The target is a bacterial surface antigen (D15) domain-containing protein from Bacillota, or possibly one domain of it: MINFIEDVVRFPEALTGGRTISRLFRTYPFRVLSASSVLSGIDYGFSDQEGMFFRTTIDTSAHIISPYEVVVNITYGFRSREFDKRTDATIKYTLFLNQLYWPT

The starting design is a 67-residue minibinder: SSLYSRLSIRNIVATGVRFIRENGFDPEEAFRELLAFVREIGADEEEEQAMREDFAELRAEAARADQ

The predicted pose of the binder on its target:
Amino acid sequence: MINFIEDVVRFPEALTGGRTISRLFRTYPFRVLSASSVLSGIDYGFSDQEGMFFRTTIDTSAHIISPYEVVVNITYGFRSREFDKRTDATIKYTLFLNQLYWPT
Amino acid sequence: SSLYSRLSIRNIVATGVRFIRENGFDPEEAFRELLAFVREIGADEEEEQAMREDFAELRAEAARADQ
Repeated sequence: MINFIEDVVRFPEALTGGRTISRLFRTYPFRVLSASSVLSGIDYGFSDQEGMFFRTTIDTSAHIISPYEVVVNITYGFRSREFDKRTDATIKYTLFLNQLYWPT
Repeated sequence: SSLYSRLSIRNIVATGVRFIRENGFDPEEAFRELLAFVREIGADEEEEQAMREDFAELRAEAARADQ
């Protein structure tokens, strides 16, 4: 059985070197066979006083950590030459799941 | 609701088609579910047409494998 889950993660701040937020999805009693994630929306910015920042890292990955559990990792980070400024971001992703129809 | 849907919908479709192929789902059933999902998140007509073209390729692959 294929399943699609859209979710939103908010980063209240990010620093050089990035931060990772994790989301746990439980599928009990239906066993998960495979999982994949993809970025589906990105909203980030800097204050009007921060000037230009020249590198941003945004990433997602999905991991089956048990027969009934999937962890999605979302990473957001940036680099600037002049400032180590906090930025906030809202990251939307889609999780694809292949699950069994029946309890096991 | 979607914050930045257009570029991300193409990624969703490409990933979705790959996921359908790799997991051996029935292409017709899985396509209908993926289409319903991308419509819900705000796909436009051009994005849906591109998805139908990817589905035609997936359907052709499945038909050849069935021989």

The site lies on the target's strands. Along the binder's first helix, S8 and I12 meet target S40, T15 rests on target V38 and F96, and F19 and N23 reach the area around target S34 and N98. Binder F25, in the following loop, covers target M1 and I2, while the second helix brings E33, L34 and F37 against target F4. Every structure and outcome here is a computed view of the interface, not a laboratory measurement. Each mutant is made from, and compared with, the best design so far: the incumbent.

The first mutant combines T15A and R18K, and predicted binding moves upward. Both sit in the first helix. A15 keeps threonine's contacts with target V38 and F96, while position 18 makes no lasting contact as either arginine or lysine. Binder Y4 also gains a contact with target K92. This comparison cannot divide the credit, and both mutations are carried forward.

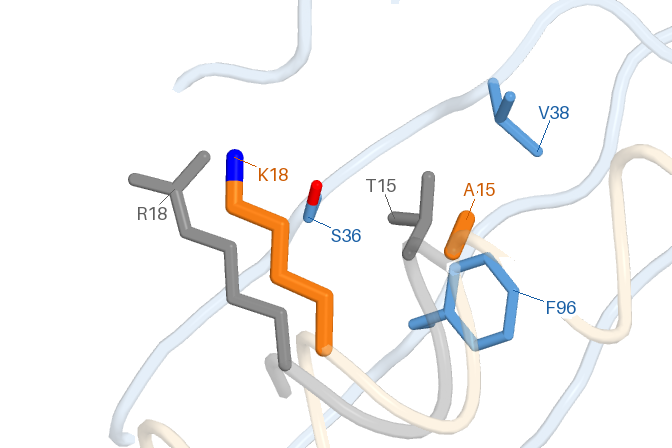
T15A and R18K, with old side chains in gray, new ones in orange, and target S36, V38 and F96 in blue. Dashes in these pictures mark polar contacts in a single prediction; the text counts only contacts that most of the models share.

G16W and F19I are evaluated together, and the predicted effect is strongly unfavorable. The binder cannot be placed reliably. In the incumbent, G16 grazes target F96, and F19 spreads across target I2, S34 to S36, and F96 to N98. Tryptophan may crowd the interface, isoleucine may fail to replace the ring, or both.

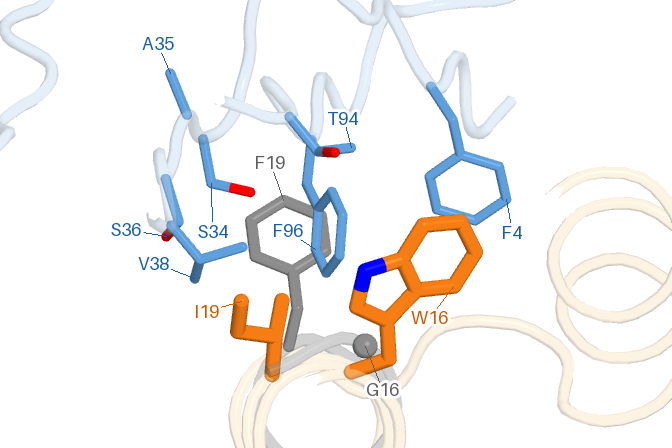
G16W and F19I, with target F4, S34, A35, S36, V38, T94 and F96.

The binder carrying I41E outperforms the incumbent in predicted binding. On the second helix, I41 hardly reaches target E6. Glutamate brings a like charge near E6 but also forms a salt bridge with target K92, and the attraction plausibly outweighs the repulsion. I41E is kept.

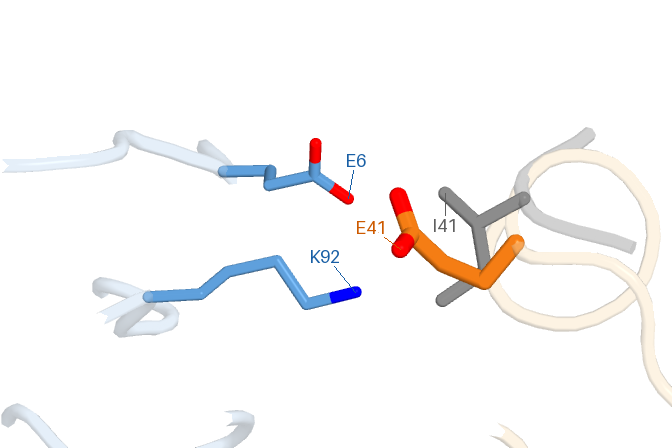
I41E, with target E6 and K92.

For I12F with E41A, predicted affinity falls sharply. Position 12 trades its contact with target S40 for T94 and F96, while A41 gives up the salt bridge. Binder N11 loses a hydrogen bond to the backbone of target L39, and binder E33 leaves target I2 and F4. Either mutation could be responsible, and the new aromatic contacts do not rescue the pair.

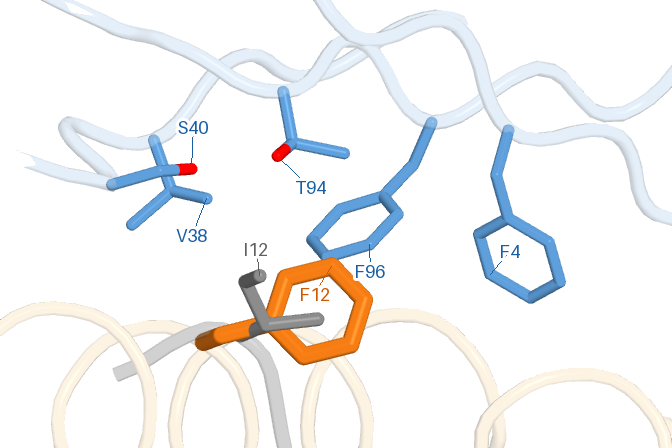
I12F, with target F4, V38, S40, T94 and F96.

Checked in silico, A15T looks like a downgrade. This reversal isolates position 15 and supports a benefit from the earlier T15A. Both residues touch target V38 and F96, so the contacts do not explain the difference. Threonine branches at its beta carbon, next to the backbone, and may suit the helix less well. A15 stays.

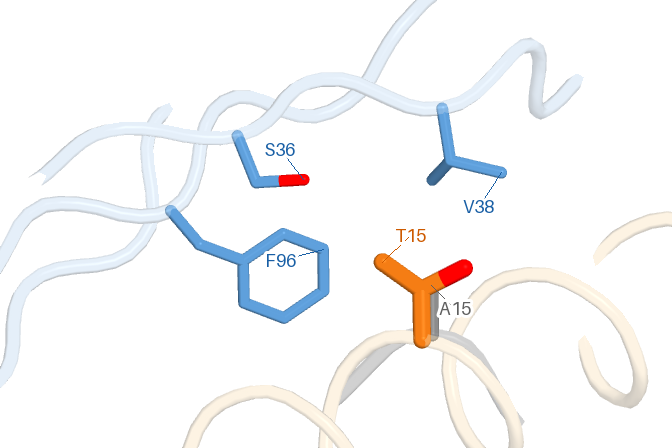
A15T, with target S36, V38 and F96.

I'd call Y4S neutral for predicted binding. In the binder's opening loop, tyrosine lies against target G41, I42 and K92, whereas serine finds no consistent partner. Those ring contacts apparently contribute little in this design. The incumbent keeps Y4.

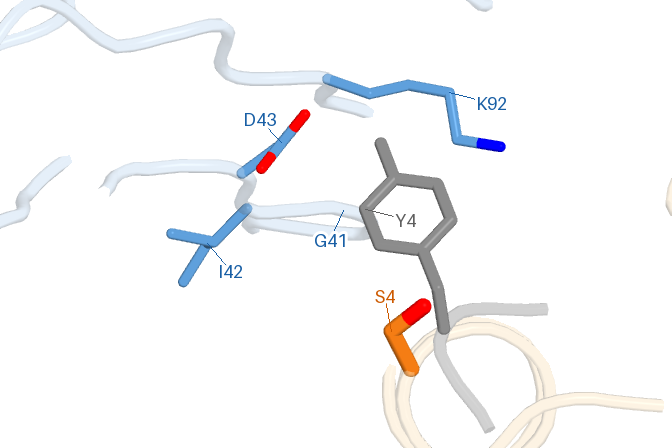
Y4S, with target G41, I42, D43 and K92.

With G16L, the direction of predicted binding is steeply upward. Where glycine only brushes target F96, leucine reaches from the first helix to both F4 and F96. It probably fills a hydrophobic gap, and may also steady the helix. The opening loop rearranges too: binder L3 gains a backbone hydrogen bond to target K92, and binder Y4 leaves target G41 and I42 to touch and hydrogen-bond with E6. Binder E33 loses contact with target F4. This mutant becomes the incumbent.

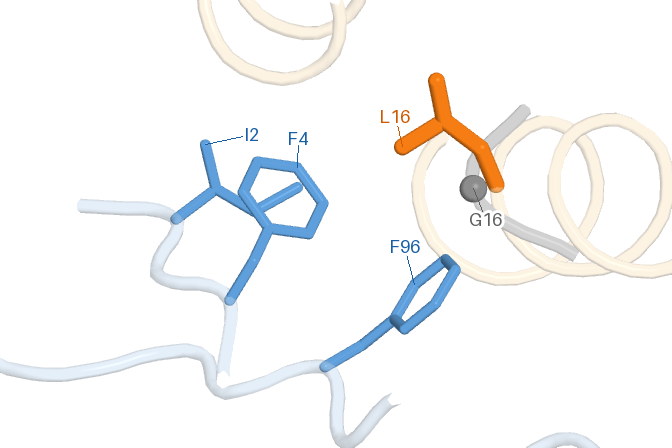
G16L, with target I2, F4 and F96.

For F19M with L34V, the computed call is strongly unfavorable, and no dependable binding arrangement emerges. The pair replaces the broadly contacting ring at 19 and shortens the second-helix leucine that meets target F4. Both replacements are hydrophobic, which suggests that shape or reach also matters at one or both positions.

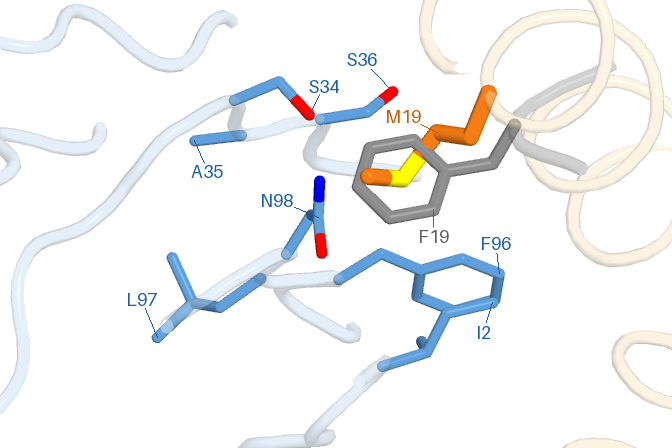
F19M, with target I2, S34, A35, S36, F96, L97 and N98.

The binder carrying F25G falls far below the incumbent in modelled binding. The loop phenylalanine covers target M1, I2 and N98, and glycine holds none of them. Binder N23 also loses its hydrogen bond to target N98, and the distant opening loop loosens from target K92 and E6. The ring may therefore help seat the whole binder.

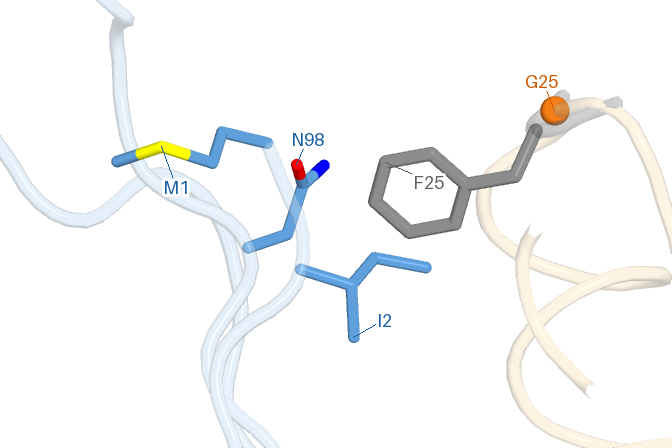
F25G, with target M1, I2 and N98.

I12Y with F19H sends predicted affinity far down. The binder's placement is too uncertain to assign new contacts. Tyrosine adds bulk where I12 meets target S40, and histidine offers a smaller, more polar ring to the patch around target I2 and F96. Either first-helix change might be disruptive.

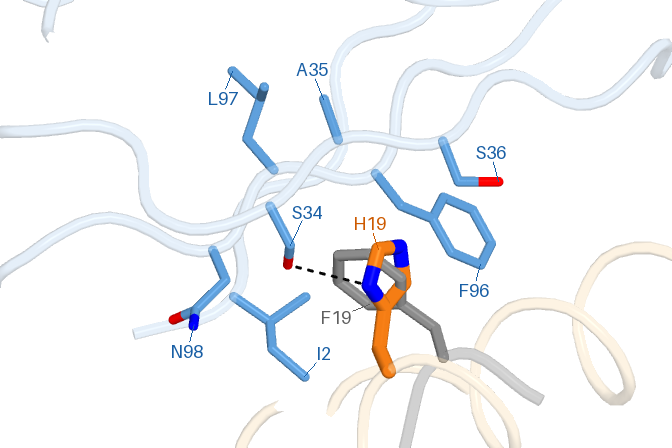
F19H, with target I2, S34, A35, S36, F96, L97 and N98.

On computational inspection, F37R looks like a step down. From the second helix, phenylalanine lies along target F4, I5 and E6, but arginine retains only F4. Binder A30 and E41 gain packing on target I2 and E6 respectively, while the opening loop loses its bond to target K92 and its packing on E6. A flat ring seems to cover this strand better than a flexible, charged chain.

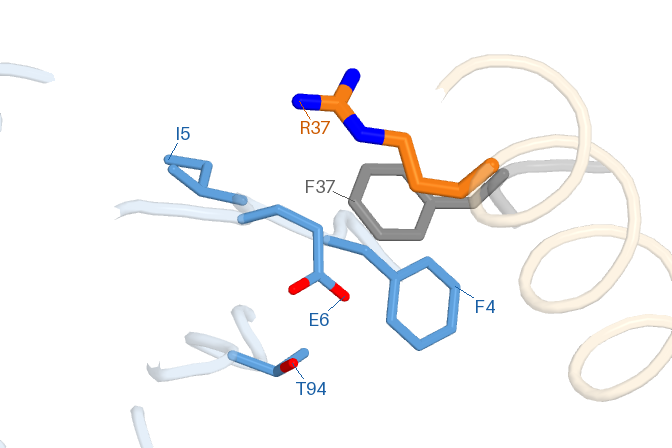
F37R, with target F4, I5, E6 and T94.

I'd call N11H with F25L a loss for predicted binding. In the first helix, H11 preserves the hydrogen bond to the backbone of target L39 and adds contact with V38. Binder L25 keeps target N98 but misses M1 and I2. The binder shifts, exchanging its opening loop's contacts at target K92 and E6 for new ones at L39, S40 and I42. Reduced coverage at 25 would fit the F25G result, though N11H may contribute.

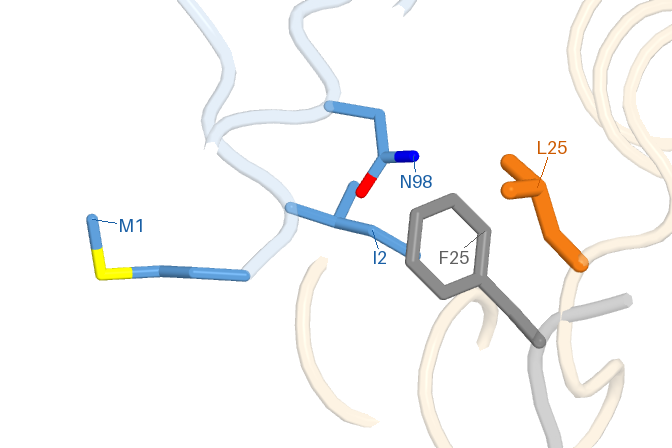
F25L, with target M1, I2 and N98.

With I12N and F37M, predicted binding heads steeply downward. N12 leaves target S40 to hydrogen-bond with T94, and M37 keeps target F4 but exchanges I5 and E6 for T94. The opening loop again loses its bonds to target K92 and E6. The new hydrogen bond apparently cannot repay these losses, although neither mutation can be blamed alone.

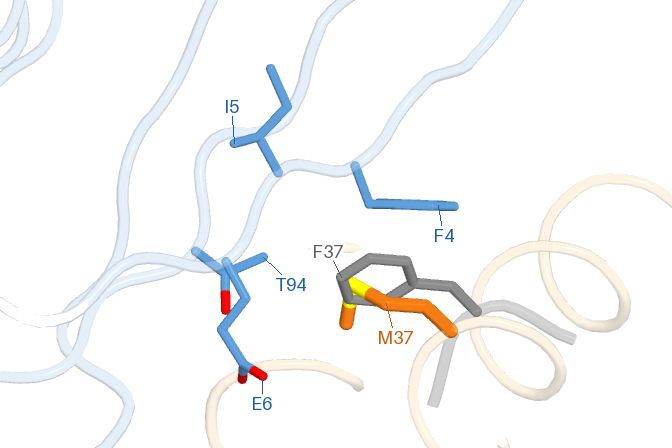
F37M, with target F4, I5, E6 and T94.

F19Y is evaluated next, and the prediction is neutral. Tyrosine retains most of the ring's packing and adds hydrogen bonds to the backbones of target S34, F96 and N98, as well as the S34 side chain. Burying a hydroxyl costs it its bonds to water, which may cancel the gain. F19 stays.

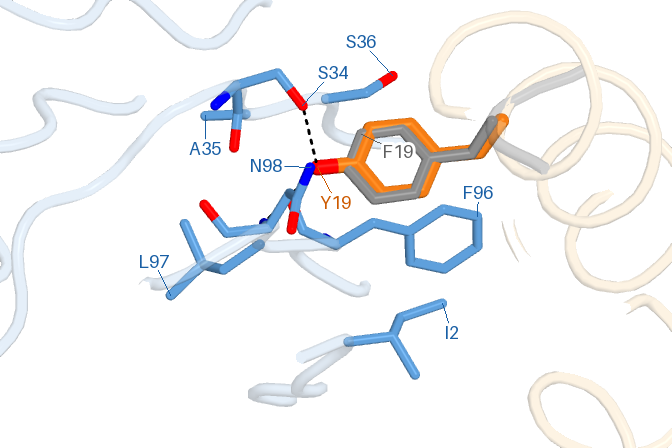
F19Y, with target I2, S34, A35, S36, F96, L97 and N98.

The binder carrying L34Y roughly matches the incumbent in predicted binding. Either side chain rests on target F4, and binder A30 picks up target I2. There seems to be room for a larger residue but no clear reward, so L34 remains.

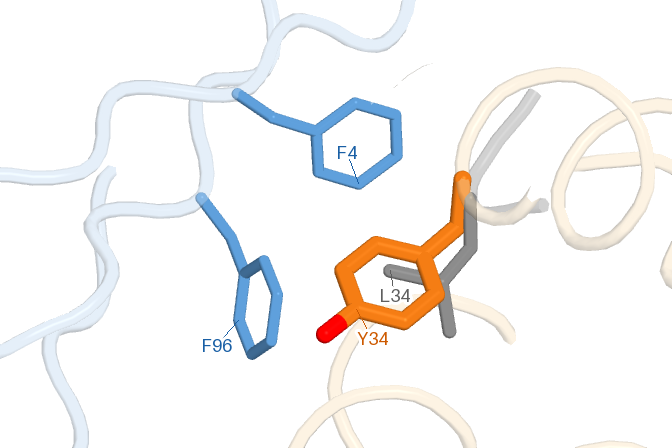
L34Y, with target F4 and F96.

For F25W, predicted affinity is down. Tryptophan reaches target M1, I2 and N98 just as phenylalanine does, and binder N11 gains contact with target V38. The contacts leave the decline unexplained, though the larger ring may fit the loop less comfortably.

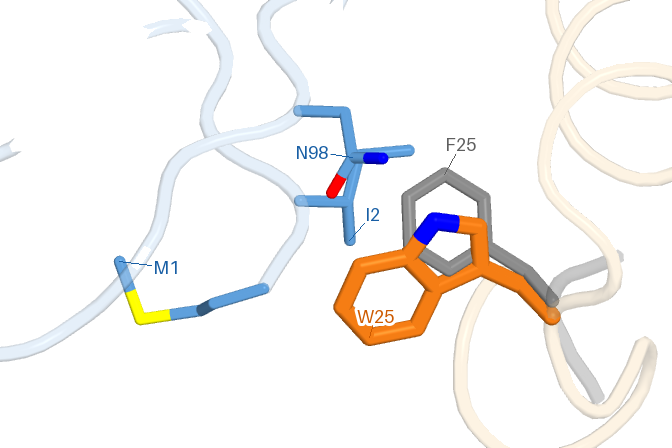
F25W, with target M1, I2 and N98.

Checked in silico, L34N looks like a major downgrade, with no trustworthy placement of the binder. Asparagine is close to leucine in size, but its polar amide is probably a poor partner for target F4 and may also unsettle the helix. Since tyrosine is tolerated, the need here appears to be nonpolar surface.

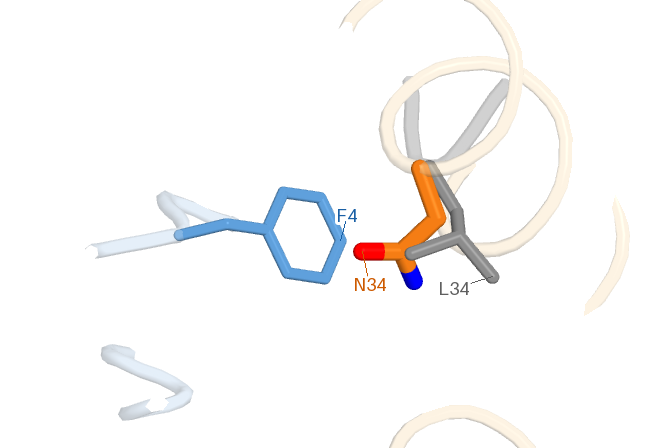
L34N laid onto the incumbent's pose, with target F4.

I'd call A15M neutral for modelled binding. Methionine keeps target V38 and F96 and extends to S36. Its acceptance argues against size as threonine's problem, and fits the idea that this position prefers residues that form helices readily. A15 is retained.

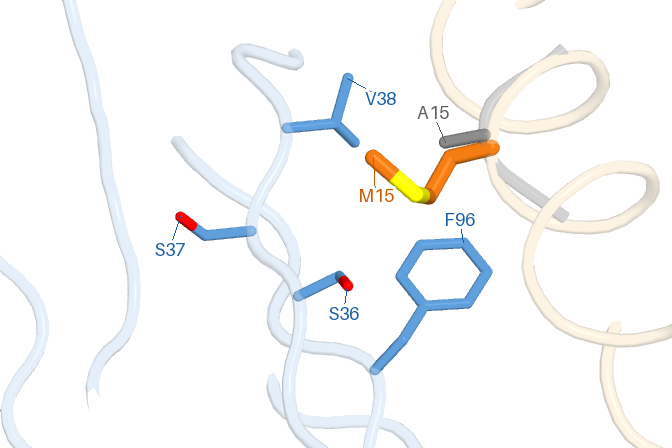
A15M, with target S36, S37, V38 and F96.

With N23T, predicted binding moves downward. At the end of the first helix, asparagine hydrogen-bonds to target S34 and N98, while threonine scarcely reaches either. Binder F25 loses target N98 as well. Being polar is apparently insufficient without the amide's reach and geometry, and N23 stays.

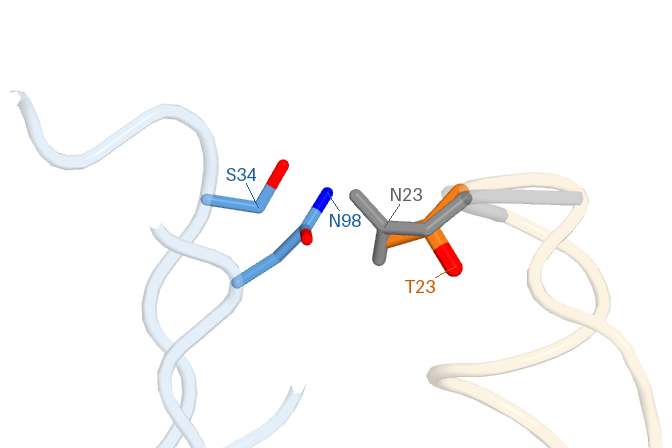
N23T, with target S34 and N98.

The best design overall carries T15A, R18K, I41E and G16L. Its interface is modelled with confidence, and it is predicted to bind far better than the start: SSLYSRLSIRNIVAALVKFIRENGFDPEEAFRELLAFVREEGADEEEEQAMREDFAELRAEAARADQ

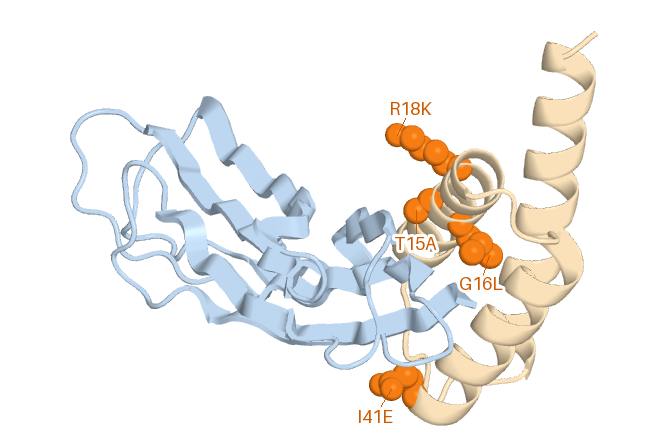
The final complex, with the target in pale blue, the binder in pale orange, and side chains that differ from the start as orange spheres.

For this target, the predictions favor hydrophobic coverage of I2, F4 and F96. Leucine at binder position 16, touching both target rings, gives the clearest gain. Around it, the binder does best with phenylalanine or tyrosine at 19, phenylalanine at 25 and 37, leucine or tyrosine at 34, and alanine or methionine at 15. Isoleucine at 12 is the cautious choice, since its replacements appear only alongside other mutations.

At the edges, the predictions favor asparagine at binder position 23 for target S34 and N98, and glutamate over isoleucine at 41, although its salt bridge to target K92 is not evident in the final model. They discourage threonine at 15 or 23, glycine or tryptophan at 25, asparagine at 34 and arginine at 37. Extra contacts alone do not ensure better predicted binding: the favored binder fits nonpolar side chains closely onto the target's strands and puts polar ones within reach of their partners.